Biochemist: What surface of the target does the binder cover?

Structural biologist: It covers a mixed aromatic and charged surface spanning helices, strands and loops of an HPA2-related acetyltransferase from Hahella. The structures are computed rather than measured, so every effect on binding is a prediction too.

Biochemist: The target sequence, possibly one domain of the protein, is: MNANTDVYFRESDDQSFAERVIRESMAEYFNKYEVEWTPERVSKYWGDHENYDIFYREEKVGVLRLAFDEEACIVRDMHVLPAYRNLGVGSQAIQRAFTAAWVRELPSVRLKTFVCNPSKNLYRRHGFALVDRKDNLILMEKKVD

The starting design, a 73-residue minibinder with three helices, is: QEEGLSEDALEVLEEARAKSPDELADFIFDDVIFGFGFGQVAADEDDADDEEVKEFKRVFAALFRILREKRNQ

Backbone model:
């Protein structure tokens, strides 16, 4: 772990925490629109990913999910509890994805996001380029090195 | 049309309206929540365009509203 940073990551074996983070992040919408949450949706992708708990100082504050294919580390999912946003977690998670690609000798980090999702601006600041668009989804990529 | 939404945002909602209730639920949970969507919003909000953040939150709320309407028919 980085002794000089407040943000760090540990490999997660606690799917229940991931479910809680997502539910808390979405609580306003689930309550207002009476949307039923089922844990099966988190389980659907759990085994095919590297799942990380995100810590800010001594607190678990979020989750990061990475996938890998032969060409890239893929950022699949990131959720941060509302009280811990704007503390640099997103930037550190991107750096974690590059490290994960680098140690696996993969040439790039990739992700998809919606064209109307402002997260694309975070990725642009980290040197990602838009490389494809299909309908409302964009594919962004940054090469390792 | 939804008030003041960009053309890109309106296209997301039109796509959602064309889905069956089950397809829309899968889209919201598998693609928006768990993959390409809301959880990545504002991870580093200091540089985020406030109008883009507000717009995305409106689109996201609209997706849930559309799902509820389809299920309550």
């Amino acid at each position: 772990m980085n002794a000089n940073t407040d943000v760090y990551f540990r490999e997660s074996d606690d799917q229940s925490f991931a479910e809680r983070v997502i539910r808390e992040s979405m609580a306003e919408y689930f309550n207002k629109y009476e949307v039923e949450w089922t844990p099966e949706r988190v389980s659907k992708y759990w085994g095919d990913h590297e799942n990380y708990d995100i810590f800010y100082r001594e607190e678990k504050v979020g989750v990061l999910r990475l996938a890998f294919d032969e060409e890239a580390c893929i950022v699949r999912d990131m959720h941060v509890l509302p009280a811990y946003r704007n503390l640099g977690v997103g930037s550190q998670a991107i750096q974690r994805a590059f490290t994960a690609a680098w140690v696996r000798e993969l040439p790039s980090v990739r992700l998809k996001t919606f064209v109307c999702n402002p997260s694309k601006n975070l990725y642009r600041r980290h040197g990602f380029a838009l490389v494809d668009r299909k309908d409302n989804l964009i594919l962004m990529e940054k090469k390792v090195d | 049309q939804e008030e003041g939404l960009s053309e890109d945002a309106l296209e997301v909602l039109e796509e959602a309206r064309a889905k069956s209730p089950d397809e829309l639920a899968d889209f919201i949970f598998d693609d928006v929540i768990f993959g390409f969507g809301f959880g990545q919003v504002a991870a580093d909000e200091d540089d985020a365009d406030d109008e883009e953040v507000k717009e995305f939150k409106r689109v996201f709320a609209a997706l849930f509203r559309i799902l509820r309407e389809k299920r309550n028919q």

What does A43L, in helix 2, do in trial 1?

Structural biologist: It ranks about the same, so the baseline, our best design so far, stays. Ala43 touches target Met78 and makes a backbone hydrogen bond with Asn86. Leucine meets target Pro118 instead, while packing gained elsewhere may offset lost backbone bonds.

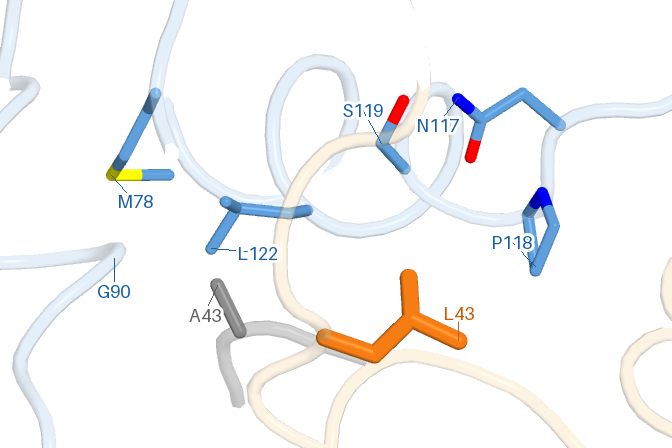
A43L near target Met78 and Pro118, with the old side chain gray, the new one orange and target residues blue. Dashes in these pictures mark polar contacts in a single prediction; the text goes by what most predictions agree on, which may be fewer bonds.

Biochemist: Trial 2 combines V12I in helix 1 with F27S in helix 2.

Structural biologist: The rank holds level, and neither is kept. Isoleucine retains valine's contact with target Asn136 and reaches Phe114, while serine gives up the binder ring's contact with that same phenylalanine. The effects may cancel.

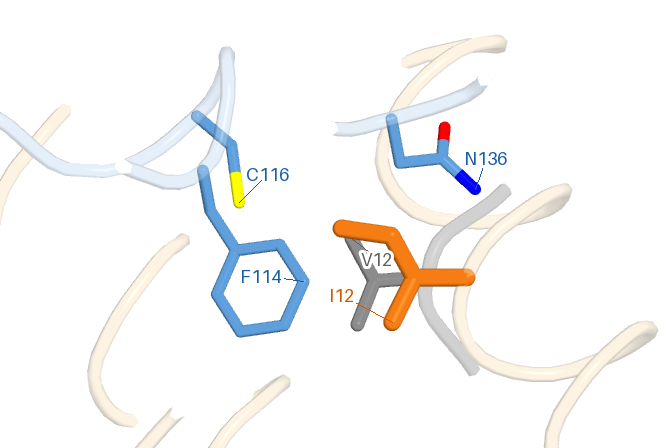
V12I beside target Phe114 and Asn136.

Biochemist: And G35F, in helix 2, for trial 3?

Structural biologist: It ranks higher and becomes the baseline. Glycine only grazes target Arg76 and Asp77. Phenylalanine lies against target Lys112, Thr113, Phe114 and Leu137, with its backbone hydrogen-bonded to Asn117. The pose shifts: binder Phe36 leaves that patch for target Met26 and Tyr29, and binder Phe38 moves toward target Met78. The gain may reflect this whole rearrangement as well as the added ring.

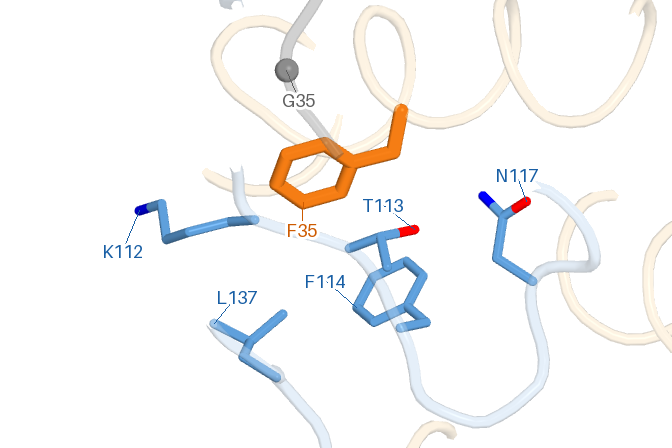
G35F, with the old binder laid onto the new pose, near target Lys112, Phe114 and Leu137.

Biochemist: Trial 4 makes two substitutions in helix 3, E52K and F64L.

Structural biologist: By the model, this design is less likely to bind, so both are dropped. Lysine loses glutamate's salt bridge to target Lys120 and hydrogen bond to Asn121. Leucine keeps target Tyr29, Tyr33 and Val35 but misses Met26 and Phe30. Either loss could be responsible.

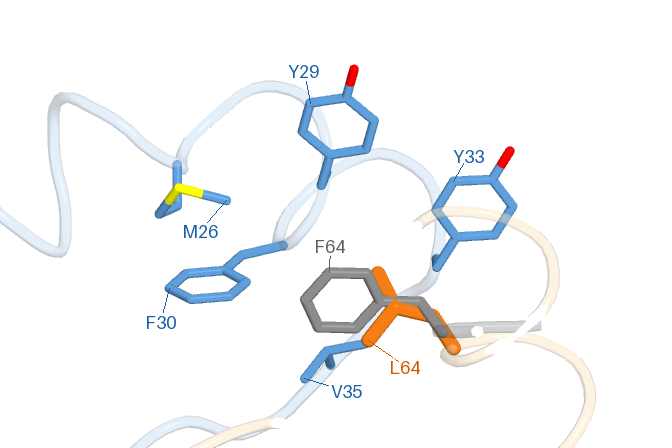
F64L among target Met26, Tyr29, Phe30 and Tyr33.

Biochemist: What about E45K, late in helix 2, in trial 5?

Structural biologist: It ranks lower. Glu45 accepts hydrogen bonds from the backbone of target Gly88 and Val89, whereas lysine makes only a backbone bond to Asn86. Backbone NH groups at the start of a helix suit a negative charge, which probably explains the preference.

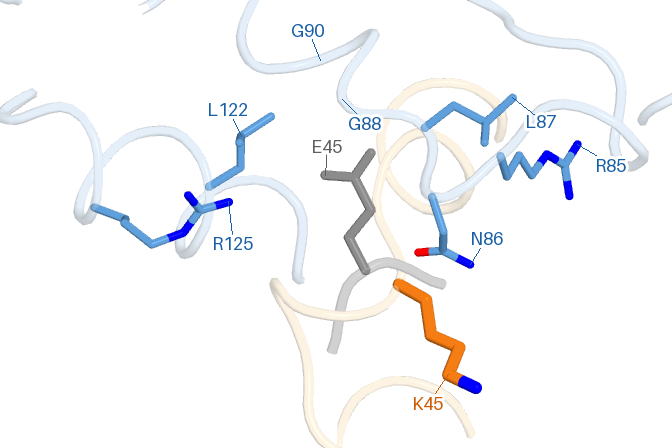
E45K near target Asn86 and Gly88.

Biochemist: Trial 6 is K57R, in helix 3.

Structural biologist: The ranking is essentially unchanged, and lysine stays. Both side chains are positive and merely brush target Tyr29.

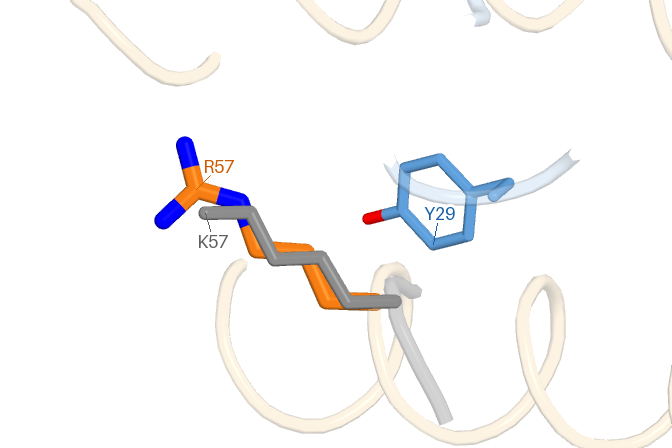
K57R beside target Tyr29.

Biochemist: How does D26E, in helix 2, fare in trial 7?

Structural biologist: It ranks alongside the baseline and is not adopted. Aspartate's salt bridge to target Arg41 disappears, and glutamate finds no lasting partner, suggesting that this bridge contributes little.

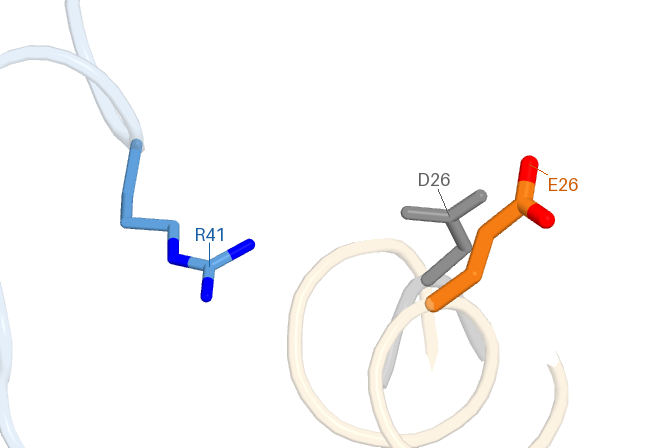
D26E beside target Arg41.

Biochemist: Trial 8 tries E52A alone.

Structural biologist: That ranks lower. Alanine touches target Pro118 but cannot reproduce glutamate's polar bonds to Lys120 and Asn121. Removing the acid seems costly even without reversing the charge.

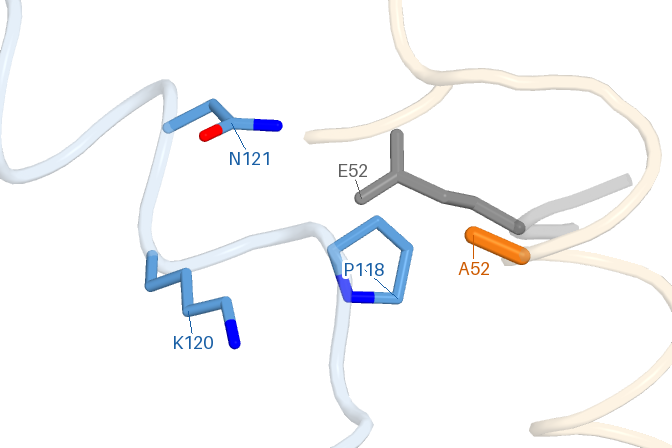
E52A near target Pro118, Lys120 and Asn121.

Biochemist: And F38L with E52Q, in trial 9?

Structural biologist: The model makes this pair less likely to bind. Phe38, in helix 2, nestles among target Val75, Met78, Ala93, Leu122 and Tyr123, of which leucine retains only Met78. Glutamine preserves the bond to target Asn121 but loses the salt bridge. An underfilled pocket and a missing charge are both plausible causes.

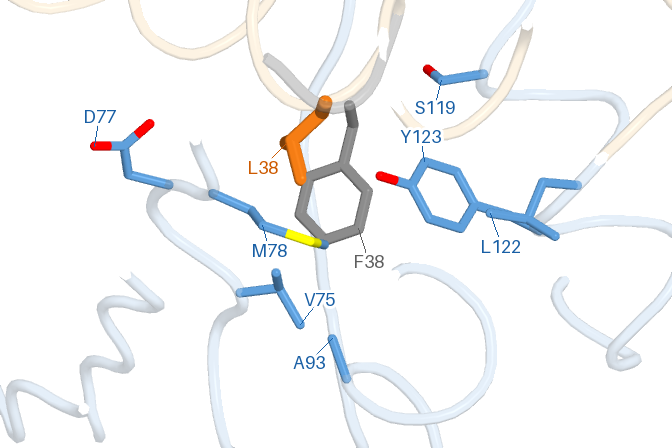
F38L among target Val75, Met78, Leu122 and Tyr123.

Biochemist: What happens with E52F in trial 10?

Structural biologist: It ranks lower, so Glu52 remains. The ring rests against target Cys116, Asn117 and Pro118, but that apparently cannot compensate for the lost polar bonds. Binder Asp47 also loses contacts with target Asn121 and Leu122.

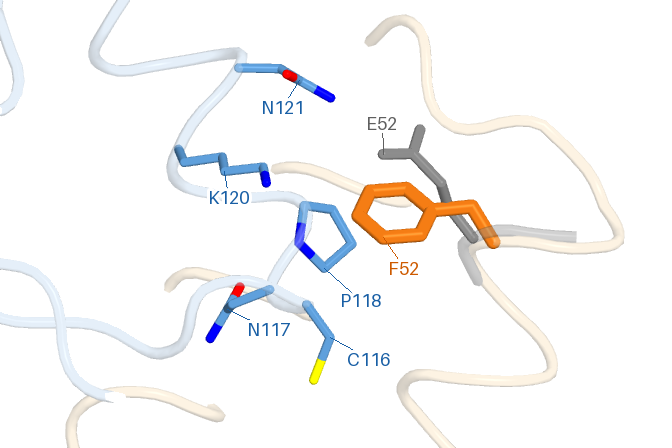
E52F near target Cys116, Pro118 and Lys120.

Biochemist: Trial 11 pairs F36Y and G39A in helix 2.

Structural biologist: Together they rank higher, and both enter the baseline. Tyrosine keeps phenylalanine's partners, target Met26 and Tyr29. Alanine settles against target Pro118, which glycine hardly reaches, and may also steady the helix. Neither is tested alone, so the credit cannot be divided.

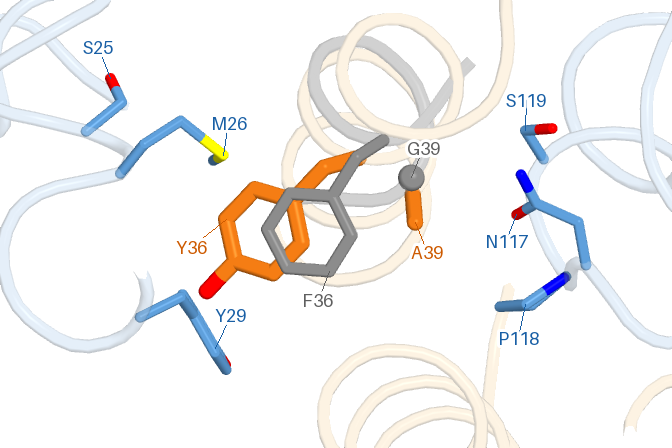
F36Y and G39A with target Met26, Tyr29 and Pro118.

Biochemist: Trial 12 puts I33F in the same helix.

Structural biologist: Its rank is about equal, so isoleucine stays. The ring extends beyond target Met26 to Ile22, Phe30 and Trp37, but binder Phe64 loses its contact with target Phe30. The extra packing may be partly a trade.

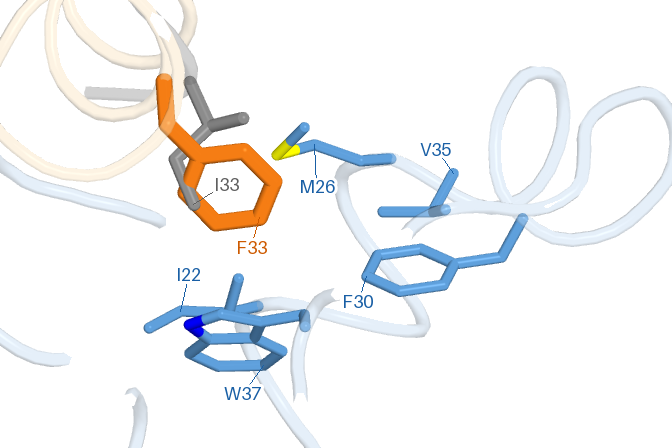
I33F among target Ile22, Met26, Phe30 and Trp37.

Biochemist: What does F64T do in trial 13?

Structural biologist: Binding becomes less likely, by the model, and Phe64 is retained. Threonine still meets target Tyr33 and Val35 but loses Tyr29 and Phe30. A small polar side chain probably covers this aromatic patch poorly.

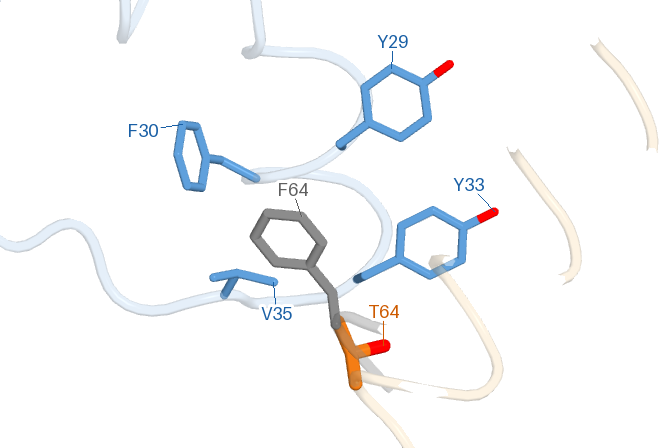
F64T beside target Tyr29, Phe30, Tyr33 and Val35.

Biochemist: And V41Q, in helix 2, for trial 14?

Structural biologist: This ranks higher and is carried forward. Valine contacts target Met78 and Leu122. Glutamine keeps Met78, exchanges Leu122 for Gly90, and hydrogen-bonds to that glycine's backbone. Its length seems to allow packing while its amide reaches a polar partner.

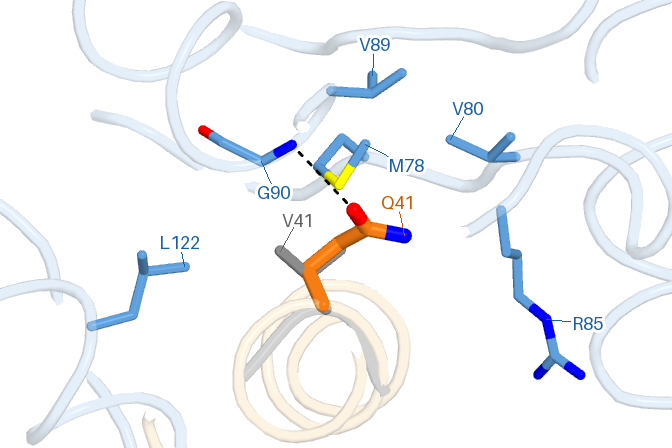
V41Q near target Met78, Gly90 and Leu122.

Biochemist: Trial 15 is F35L.

Structural biologist: It ranks much like the baseline, which keeps Phe35. Leucine loses target Lys112 and Leu137 but holds Thr113, Phe114 and the backbone bond to Asn117. A smaller hydrophobic side chain appears sufficient here.

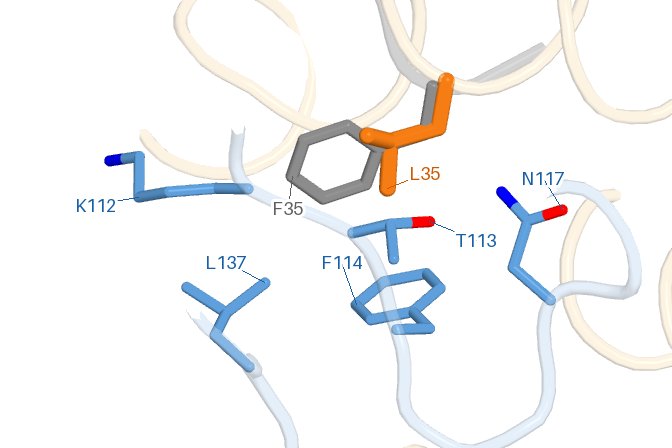
F35L near target Lys112, Thr113, Phe114 and Leu137.

Biochemist: How about E45Y in trial 16?

Structural biologist: It ranks lower and is discarded. In this baseline, Glu45 hydrogen-bonds to target Gly90 and Ser91 and forms a salt bridge with Arg125. Tyrosine bonds instead to the backbone of target Asn86, Leu87 and Gly88. As with lysine, losing the negative charge is the likely cost.

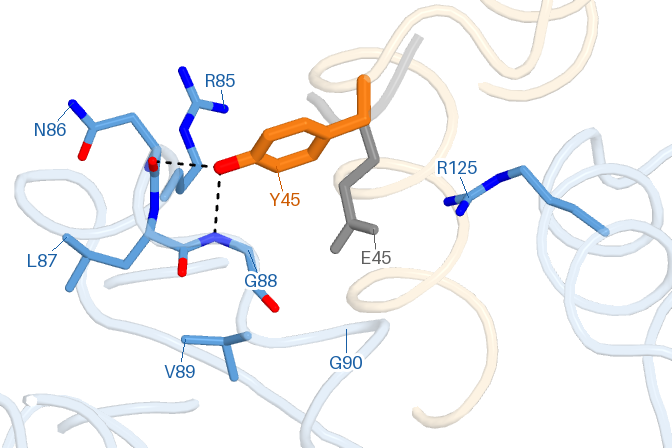
E45Y near target Asn86, Gly88, Gly90 and Arg125.

Biochemist: Which design is best overall?

Structural biologist: The one carrying G35F, F36Y, G39A and V41Q, which ranks far higher than the start and has a confidently predicted interface: QEEGLSEDALEVLEEARAKSPDELADFIFDDVIFFYGFAQQAADEDDADDEEVKEFKRVFAALFRILREKRNQ

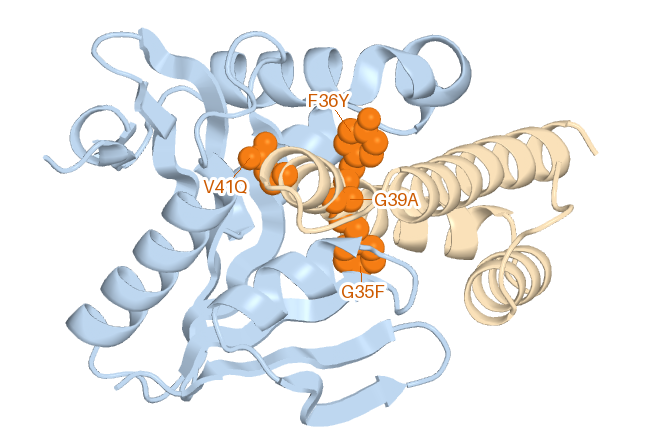
The final complex, target pale blue and binder pale orange, with side chains that differ from the start as orange spheres.

Biochemist: So what does this target want from a binder?

Structural biologist: The predictions favor hydrophobic packing along helix 2: phenylalanine or leucine at 35 against target Phe114, tyrosine at 36 together with alanine at 39, and probably a large ring at 38 beside target Met78. On helix 3, they favor phenylalanine at 64 against target Tyr29, Phe30 and Tyr33.

They also favor specific polar partners: glutamine at 41 for the backbone of target Gly90, glutamate at 45 for target Ser91 and Arg125, and glutamate at 52 for target Asn121, although its bridge to Lys120 is absent from the final model. By these predictions, avoid replacing either glutamate or shrinking position 64, and do not assume that extra contact, as at 33, raises the rank.